# Designing a nanobody against a putative transcriptional regulator

The binder covers a mostly helical patch on a putative transcriptional regulator from Owenweeksia hongkongensis, where hydrophobic side chains lie among polar and charged ones.

Target sequence: MVRTGKIKALREQNEMTQEVLADFLNVSQPTYARMESGRQKLRVEQLFLLAHVFRVKPIELIDLSNVL

Starting nanobody: QVQLQESGGGLVQPGGSLRLSCAASGDIFEIIRAGWYRQAPGHQRELVAVKPDDRVSLYTESVKGRFTISRDNARKMVYLQMNSLKPEDTAVYYCNALVRLLGSPEGERYKYWGQGTQVTVSS

The predicted pose of the binder on its target:
């Protein structure tokens, strides 16, 4: 559902740490690491916040292949 | 093409202040997101502050409450006000911008880096 590999790539391309994004999402860094690796689900609100920071459309972070 | 040029770096005593400026030039329609990064000798470059729009700013923990990112969209300027400077703030500071170019499709985004300005906080 969520393209966690794209989220990781965007963070690395923008040279941001997991700590900065965790703080922005108001979660711990270990929690962010689990979300970015796909071991914990992102909430919809968190997805929109990440898309906003990266200045991409939220749809770019979503894989719809299983829904269609 | 777009060029980013930083200015305002220098030598300052602990507790002092500096204001960095970044002038963006070239065929720019809009600065989408602005940021400041820094790199100290022997360290990876790190995010200091990012401003995705006029209302939102994010900061690395070590600079919260001391640094303020701002921008003037009409003049294509990005700023970093640095207060209460500490020796650990010593680094080369780089401006970064995500830009929409004049004449390009609305969805196209281009990222540019400045050449950097040295900030040295004497101990």

Numbering runs sequentially along each chain and follows no antibody scheme. Every structure and binding effect described here is predicted by computation, not measured.

On the target, Met16, Val20, Phe24 and Val53 offer greasy surface, largely to the nanobody's CDR2. The target's Asn14 and His52 offer hydrogen bonds, its Glu15 and Asp23 pair with the binder's framework Arg45 and Lys64, and its Arg55 meets all three CDRs. Each mutant is made from, and compared with, the best design so far, called the working design.

## 1. R33H and L58V

This mutant scores far below the working design and has no reliable docked position. The binder's Arg33, in CDR1, hydrogen-bonds to the target's Asn14 and the backbone of its Val53 and Phe54, while Leu58, in CDR2, covers the target's Phe24 and Val53. Both shorter replacements may fall short of these partners.

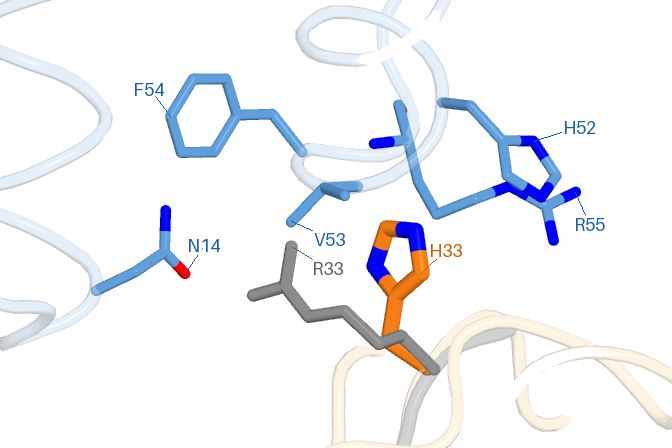
R33H overlaid on the earlier pose near target Asn14 and His52 to Arg55, with the old side chain gray, the new one orange and target residues blue. Dashes in these pictures mark polar contacts in a single prediction; some don't hold up in repeat predictions, and the text doesn't count them.

## 2. D53E and L98G

The calculation strongly disfavors this pair, leaving its placement uncertain. The binder's Asp53, in CDR2, hydrogen-bonds to the target's His52, and glutamate may overshoot that partner. Glycine removes the CDR3 side chain that lies against the target's Arg55.

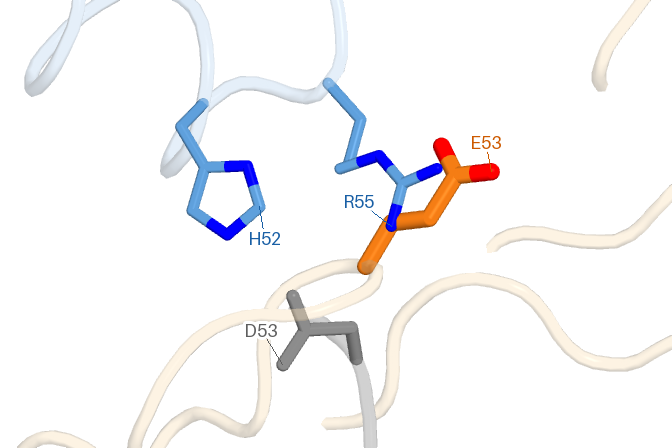
D53E overlaid on the earlier pose, with target His52 and Arg55.

## 3. R33S and D53N

This mutant comes out far behind in the prediction, with no dependable pose. Serine is probably too short to make the hydrogen bonds of the binder's Arg33. Asparagine keeps aspartate's size but drops the charge beside the target's His52.

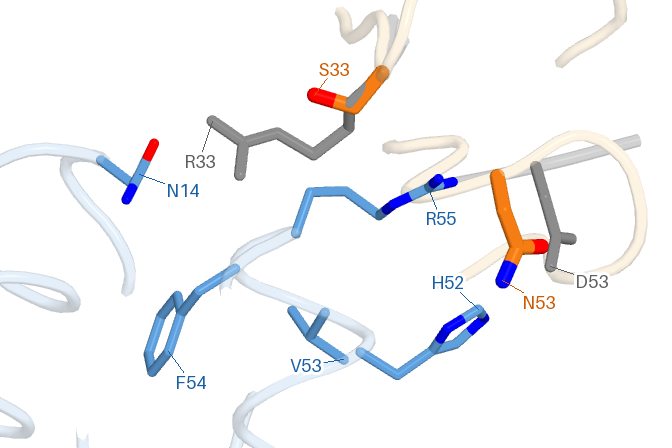
R33S and D53N overlaid on the earlier pose, with target Asn14 and His52 to Arg55.

## 4. P52I and L98Y

The pair is inferior by the score, and its docking is unresolved. The binder's Pro52, in CDR2, touches the target's Val53 and Arg55 and makes a backbone hydrogen bond to the latter. Its Leu98 also meets Arg55, so two larger side chains may crowd this spot.

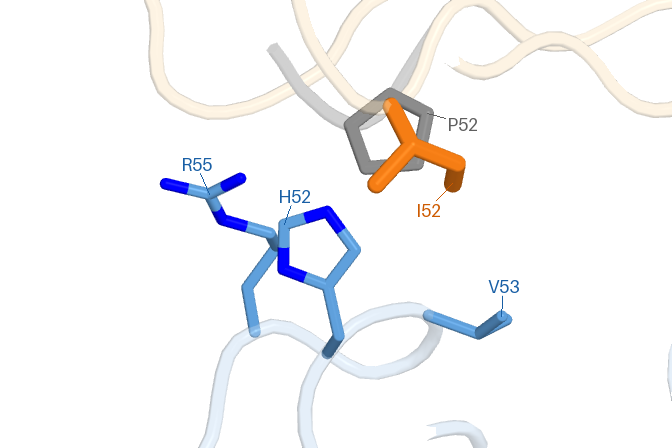
P52I with target His52, Val53 and Arg55.

## 5. L98K and R109E

This mutant scores far below the working design and cannot be placed with confidence. Lysine puts a positive charge where the binder's Leu98 meets the target's Arg55, plausibly causing repulsion. The binder's Arg109, also in CDR3, only grazes that residue, so the effect of reversing its charge is unclear.

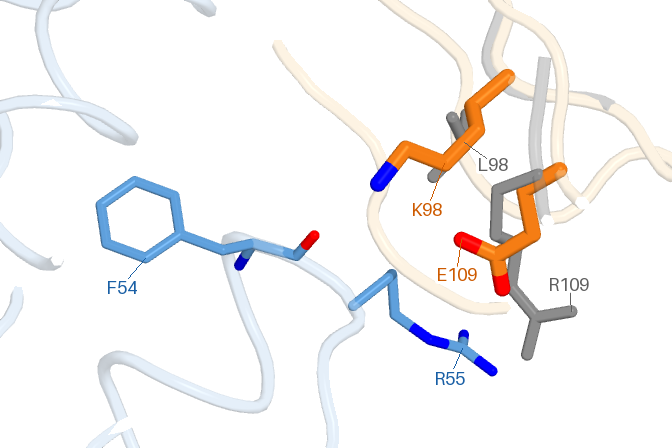
L98K and R109E overlaid on the earlier pose, with target Phe54 and Arg55.

## 6. I32R and P52F

These mutations are heavily disfavored by the calculation, and no clear pose emerges. The binder's Ile32, in CDR1, rests against the target's Arg55, which another arginine could repel. Phenylalanine may be too bulky for proline's place beside the target's Val53.

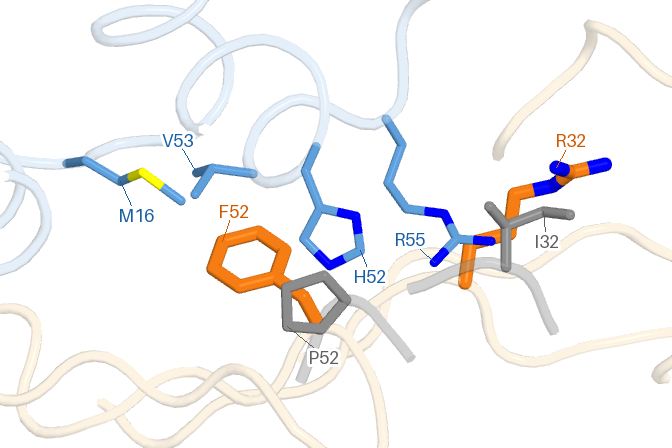
P52F and I32R with target Met16, His52, Val53 and Arg55.

## 7. R33D and P52D

The mutant falls far behind in the prediction, without a settled orientation. Aspartate cannot donate the side-chain hydrogen bonds of the binder's Arg33, and at position 52 it would set a charge against the target's hydrophobic Val53.

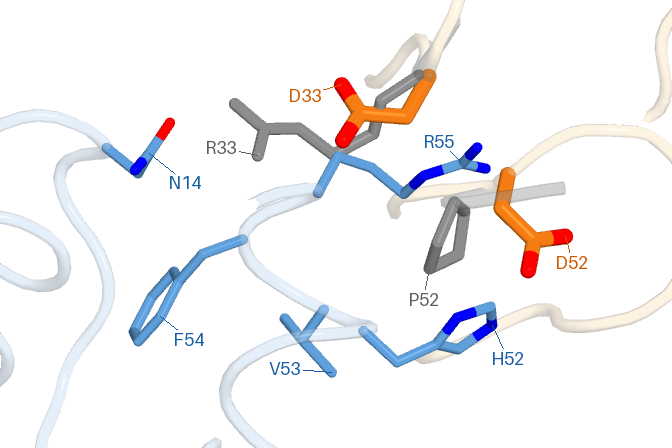
R33D and P52D overlaid on the earlier pose, with target Asn14 and His52 to Arg55.

## 8. I32T and D53V

By the score this pair is far inferior, and its pose is doubtful. Threonine offers the target's Arg55 less nonpolar surface than isoleucine does, and valine's side chain cannot hydrogen-bond to the target's His52. Either loss could matter.

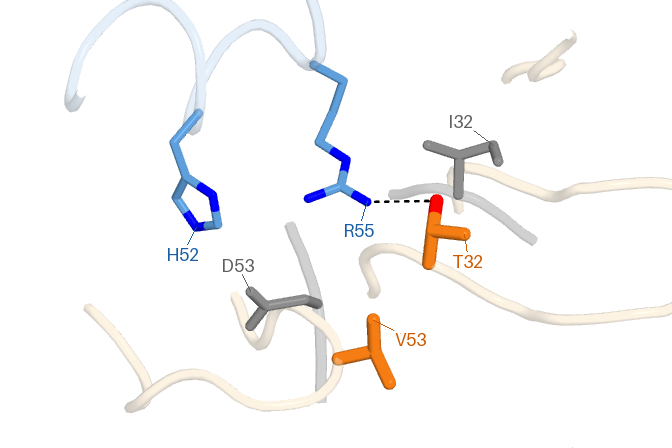
D53V and I32T with target His52 and Arg55.

## 9. R33E and P52G

This mutant scores far lower and yields no trustworthy complex. Glutamate places an acceptor where the target's backbone carbonyls presumably need a donor. Glycine gives up proline's contact with the target's Val53 and may loosen CDR2.

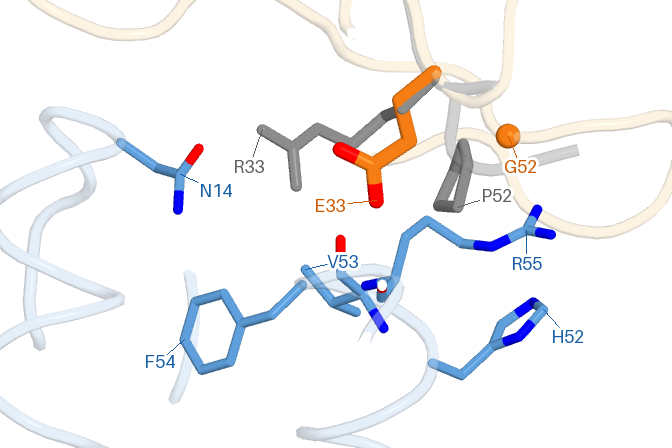
R33E and P52G overlaid on the earlier pose, with target Asn14 and His52 to Arg55.

## 10. R33I and K111F

The calculation puts this pair far behind and leaves its docking uncertain. Both mutations swap a hydrogen-bond donor for a hydrophobe. Besides the bonds of the binder's Arg33, they remove the link from Lys111, in CDR3, to the backbone of the target's Gln13.

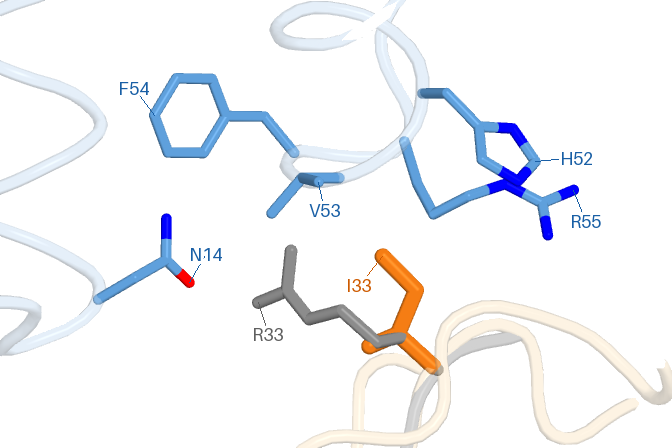
R33I overlaid on the earlier pose, with target Asn14 and His52 to Arg55.

## 11. R33I and E106D

The mutant is far inferior by the score, with no reliable pose. The binder's Glu106, in CDR3, has no steady target contact, and aspartate is a conservative substitute. Suspicion therefore falls on losing Arg33, although an effect on loop shape cannot be excluded.

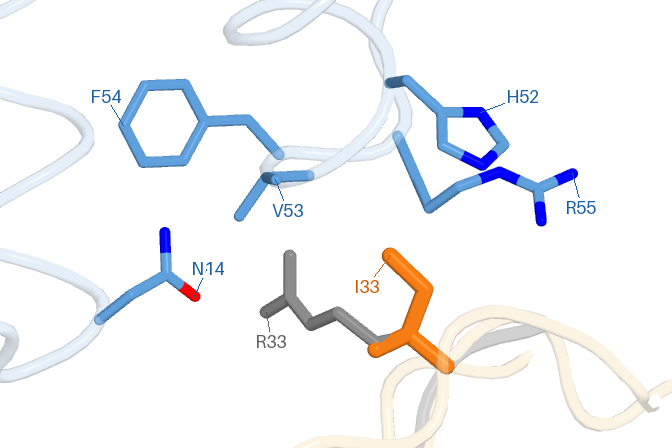
R33I overlaid on the earlier pose beside target Asn14 and His52 to Arg55.

## 12. P52V and K111N

This mutant scores above the working design and replaces it. The binder's Val52 keeps contact with the target's Val53 and adds His52, but loses proline's contacts with Arg55. A compact hydrophobe may suit this space.

Asn111 gives up the bond to the target's Gln13. The binder's Arg33 also loses its bond to the target's Phe54, and its Val50 leaves Met16. With so much lost, the contacts do not readily explain the gain.

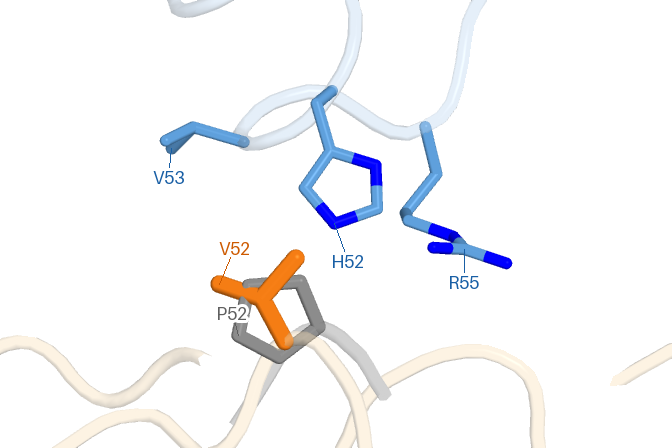
P52V with target His52, Val53 and Arg55.

## 13. I32G and Y59H

The pair comes out far behind in the prediction, its placement unresolved. Glycine removes the binder's Ile32 side chain from the target's Arg55. This seems the likelier cause, since Tyr59, in CDR2, only brushes the target's Val20.

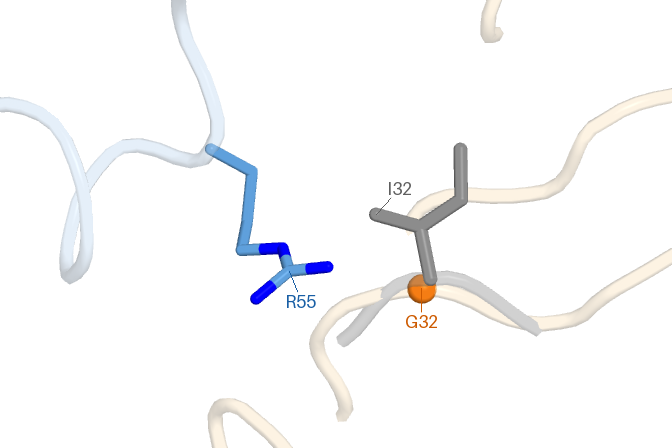
I32G overlaid on the earlier pose, with target Arg55.

## 14. I32L and V56I

The calculation favors this mutant, which becomes the working design. The binder's Leu32 still lies against the target's Arg55 and adds a backbone hydrogen bond to it. In CDR2, Ile56 keeps valine's contact with the target's Phe24, offering a little more hydrocarbon.

The binder's Val52 and Arg109 also gain hydrogen bonds involving Arg55, and Arg109 settles against it. Meanwhile, the binder's Arg33 leaves Arg55 and its Leu47 leaves Val20. A closer fit around Arg55 may explain the gain, but neither mutation can be credited alone.

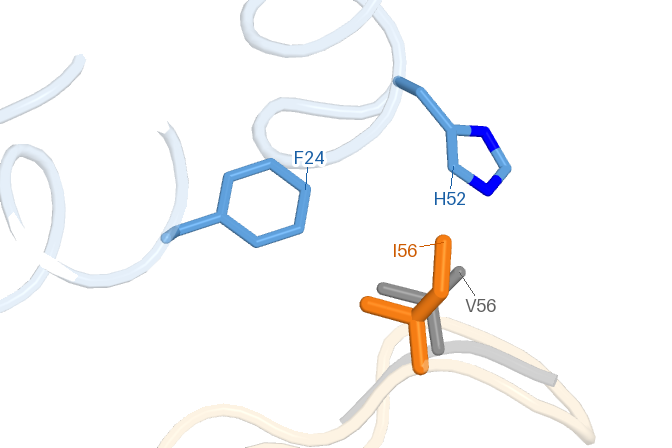
V56I with target Phe24 and His52.

## 15. D53E and R109E

This mutant scores far below the working design. Both glutamates form salt bridges with the target's Arg55, and Glu53 still bonds to His52. However, the binder's positions 32, 52 and 109 lose their hydrogen bonds with Arg55, and Val52 loses the target's Val53. The new charge pairs apparently cost more in fit than they return.

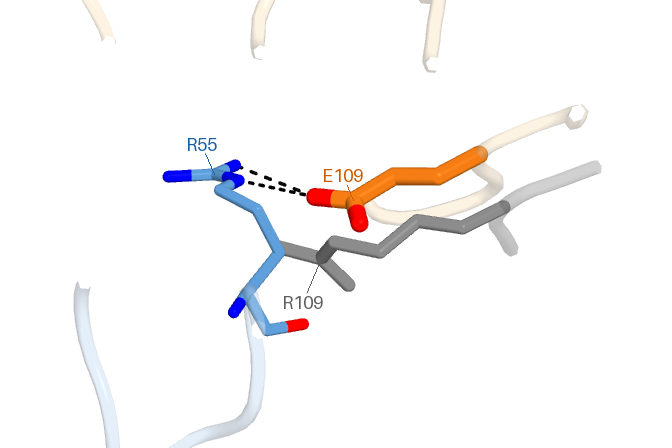
R109E with target Arg55.

## 16. R33I and V52P

These mutations are strongly disfavored, and the prediction finds no convincing pose. Proline restores the starting residue in place of the binder's Val52, which touches the target's His52 and Val53. Isoleucine cannot make Arg33's hydrogen bonds to the target's Asn14 and Val53, probably the greater loss.

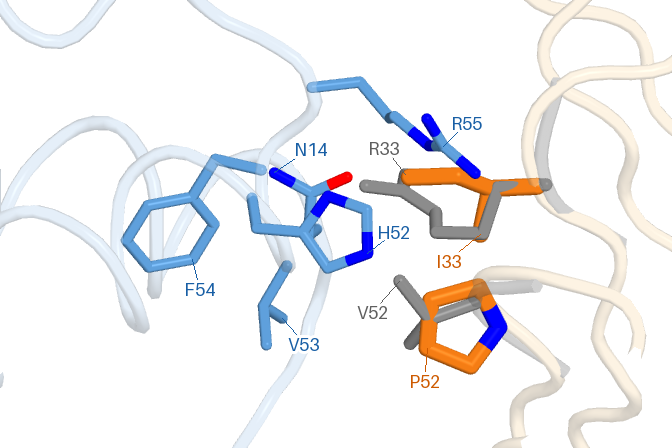
R33I and V52P overlaid on the earlier pose, with target Asn14 and His52 to Arg55.

## 17. R33Y and D53L

The mutant comes out far behind, with uncertain docking. Tyrosine's rigid ring and lone hydroxyl are unlikely to reproduce the bonds of the binder's Arg33, and leucine's side chain cannot hydrogen-bond to the target's His52.

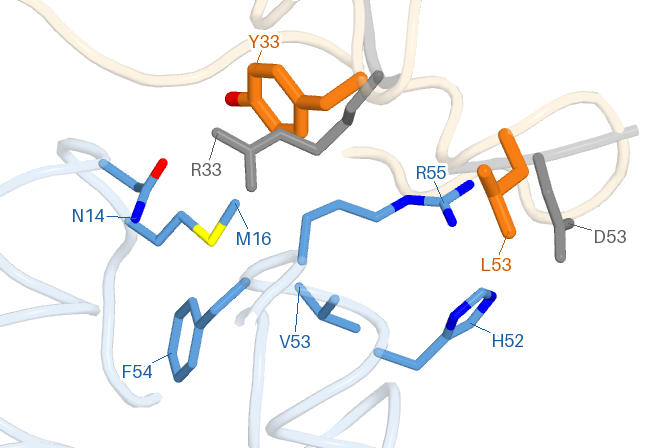
R33Y and D53L overlaid on the earlier pose, with target Asn14, Met16 and His52 to Arg55.

## 18. R109N and N111S

This pair is superior by the score and is carried forward. The binder's Asn109 only skims the target's Arg55, giving up arginine's packing and its hydrogen bond to the backbone. Ser111, like asparagine before it, has no steady partner. Relief of charge repulsion is conceivable, but the contacts do not explain the gain.

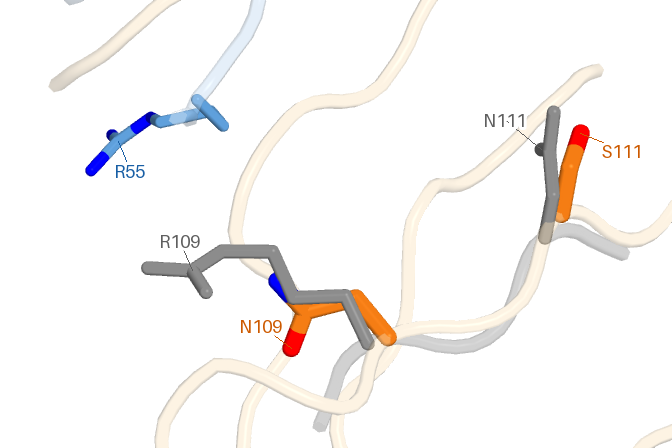
R109N and N111S with target Arg55.

## What this target wants from a binder

The best design is mutant 18, which carries I32L, P52V, V56I, R109N and K111S. It scores far above the starting nanobody, and its predicted interface is confident.

Final nanobody: QVQLQESGGGLVQPGGSLRLSCAASGDIFEILRAGWYRQAPGHQRELVAVKVDDRISLYTESVKGRFTISRDNARKMVYLQMNSLKPEDTAVYYCNALVRLLGSPEGENYSYWGQGTQVTVSS

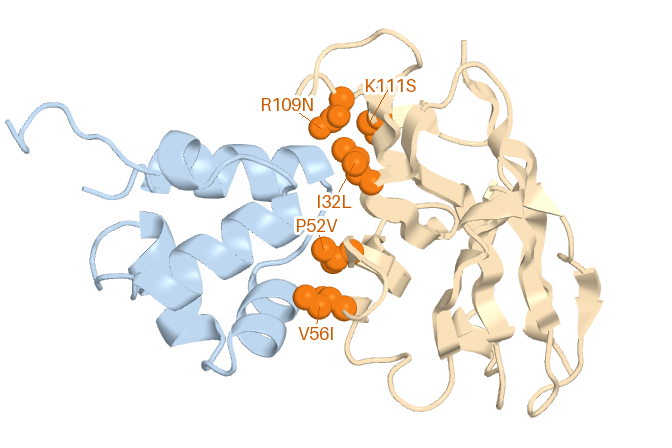
The whole final complex, with the target pale blue, the binder pale orange and side chains that differ from the start as orange spheres.

The predictions favor keeping the binder's Arg33, a long donor reaching the target's Asn14 and Val53 backbone, and its Asp53, a short acceptor for the target's His52. Every mutant that replaces either falls far behind, though always with a second mutation present.

They also favor modest aliphatic side chains on the binder: Leu32 and Leu98 against the target's Arg55, Val52 against His52 and Val53, Ile56 against Phe24, and Leu58 against Val20, Phe24 and Val53. Small, neutral polar residues suffice at binder positions 109 and 111.

The framework supplies further contacts whose importance is untested. Its Tyr37, Arg45 and Trp113 meet the target's Asn14 or Glu15, its Leu47 covers Met16, and its Lys64 pairs with Asp23, near the like-charged binder residue Glu61.

The calculations suggest avoiding glycine, aromatic rings or charges at the aliphatic positions around the target's Arg55, as well as salt bridges to that residue that come at the expense of packing and backbone hydrogen bonds.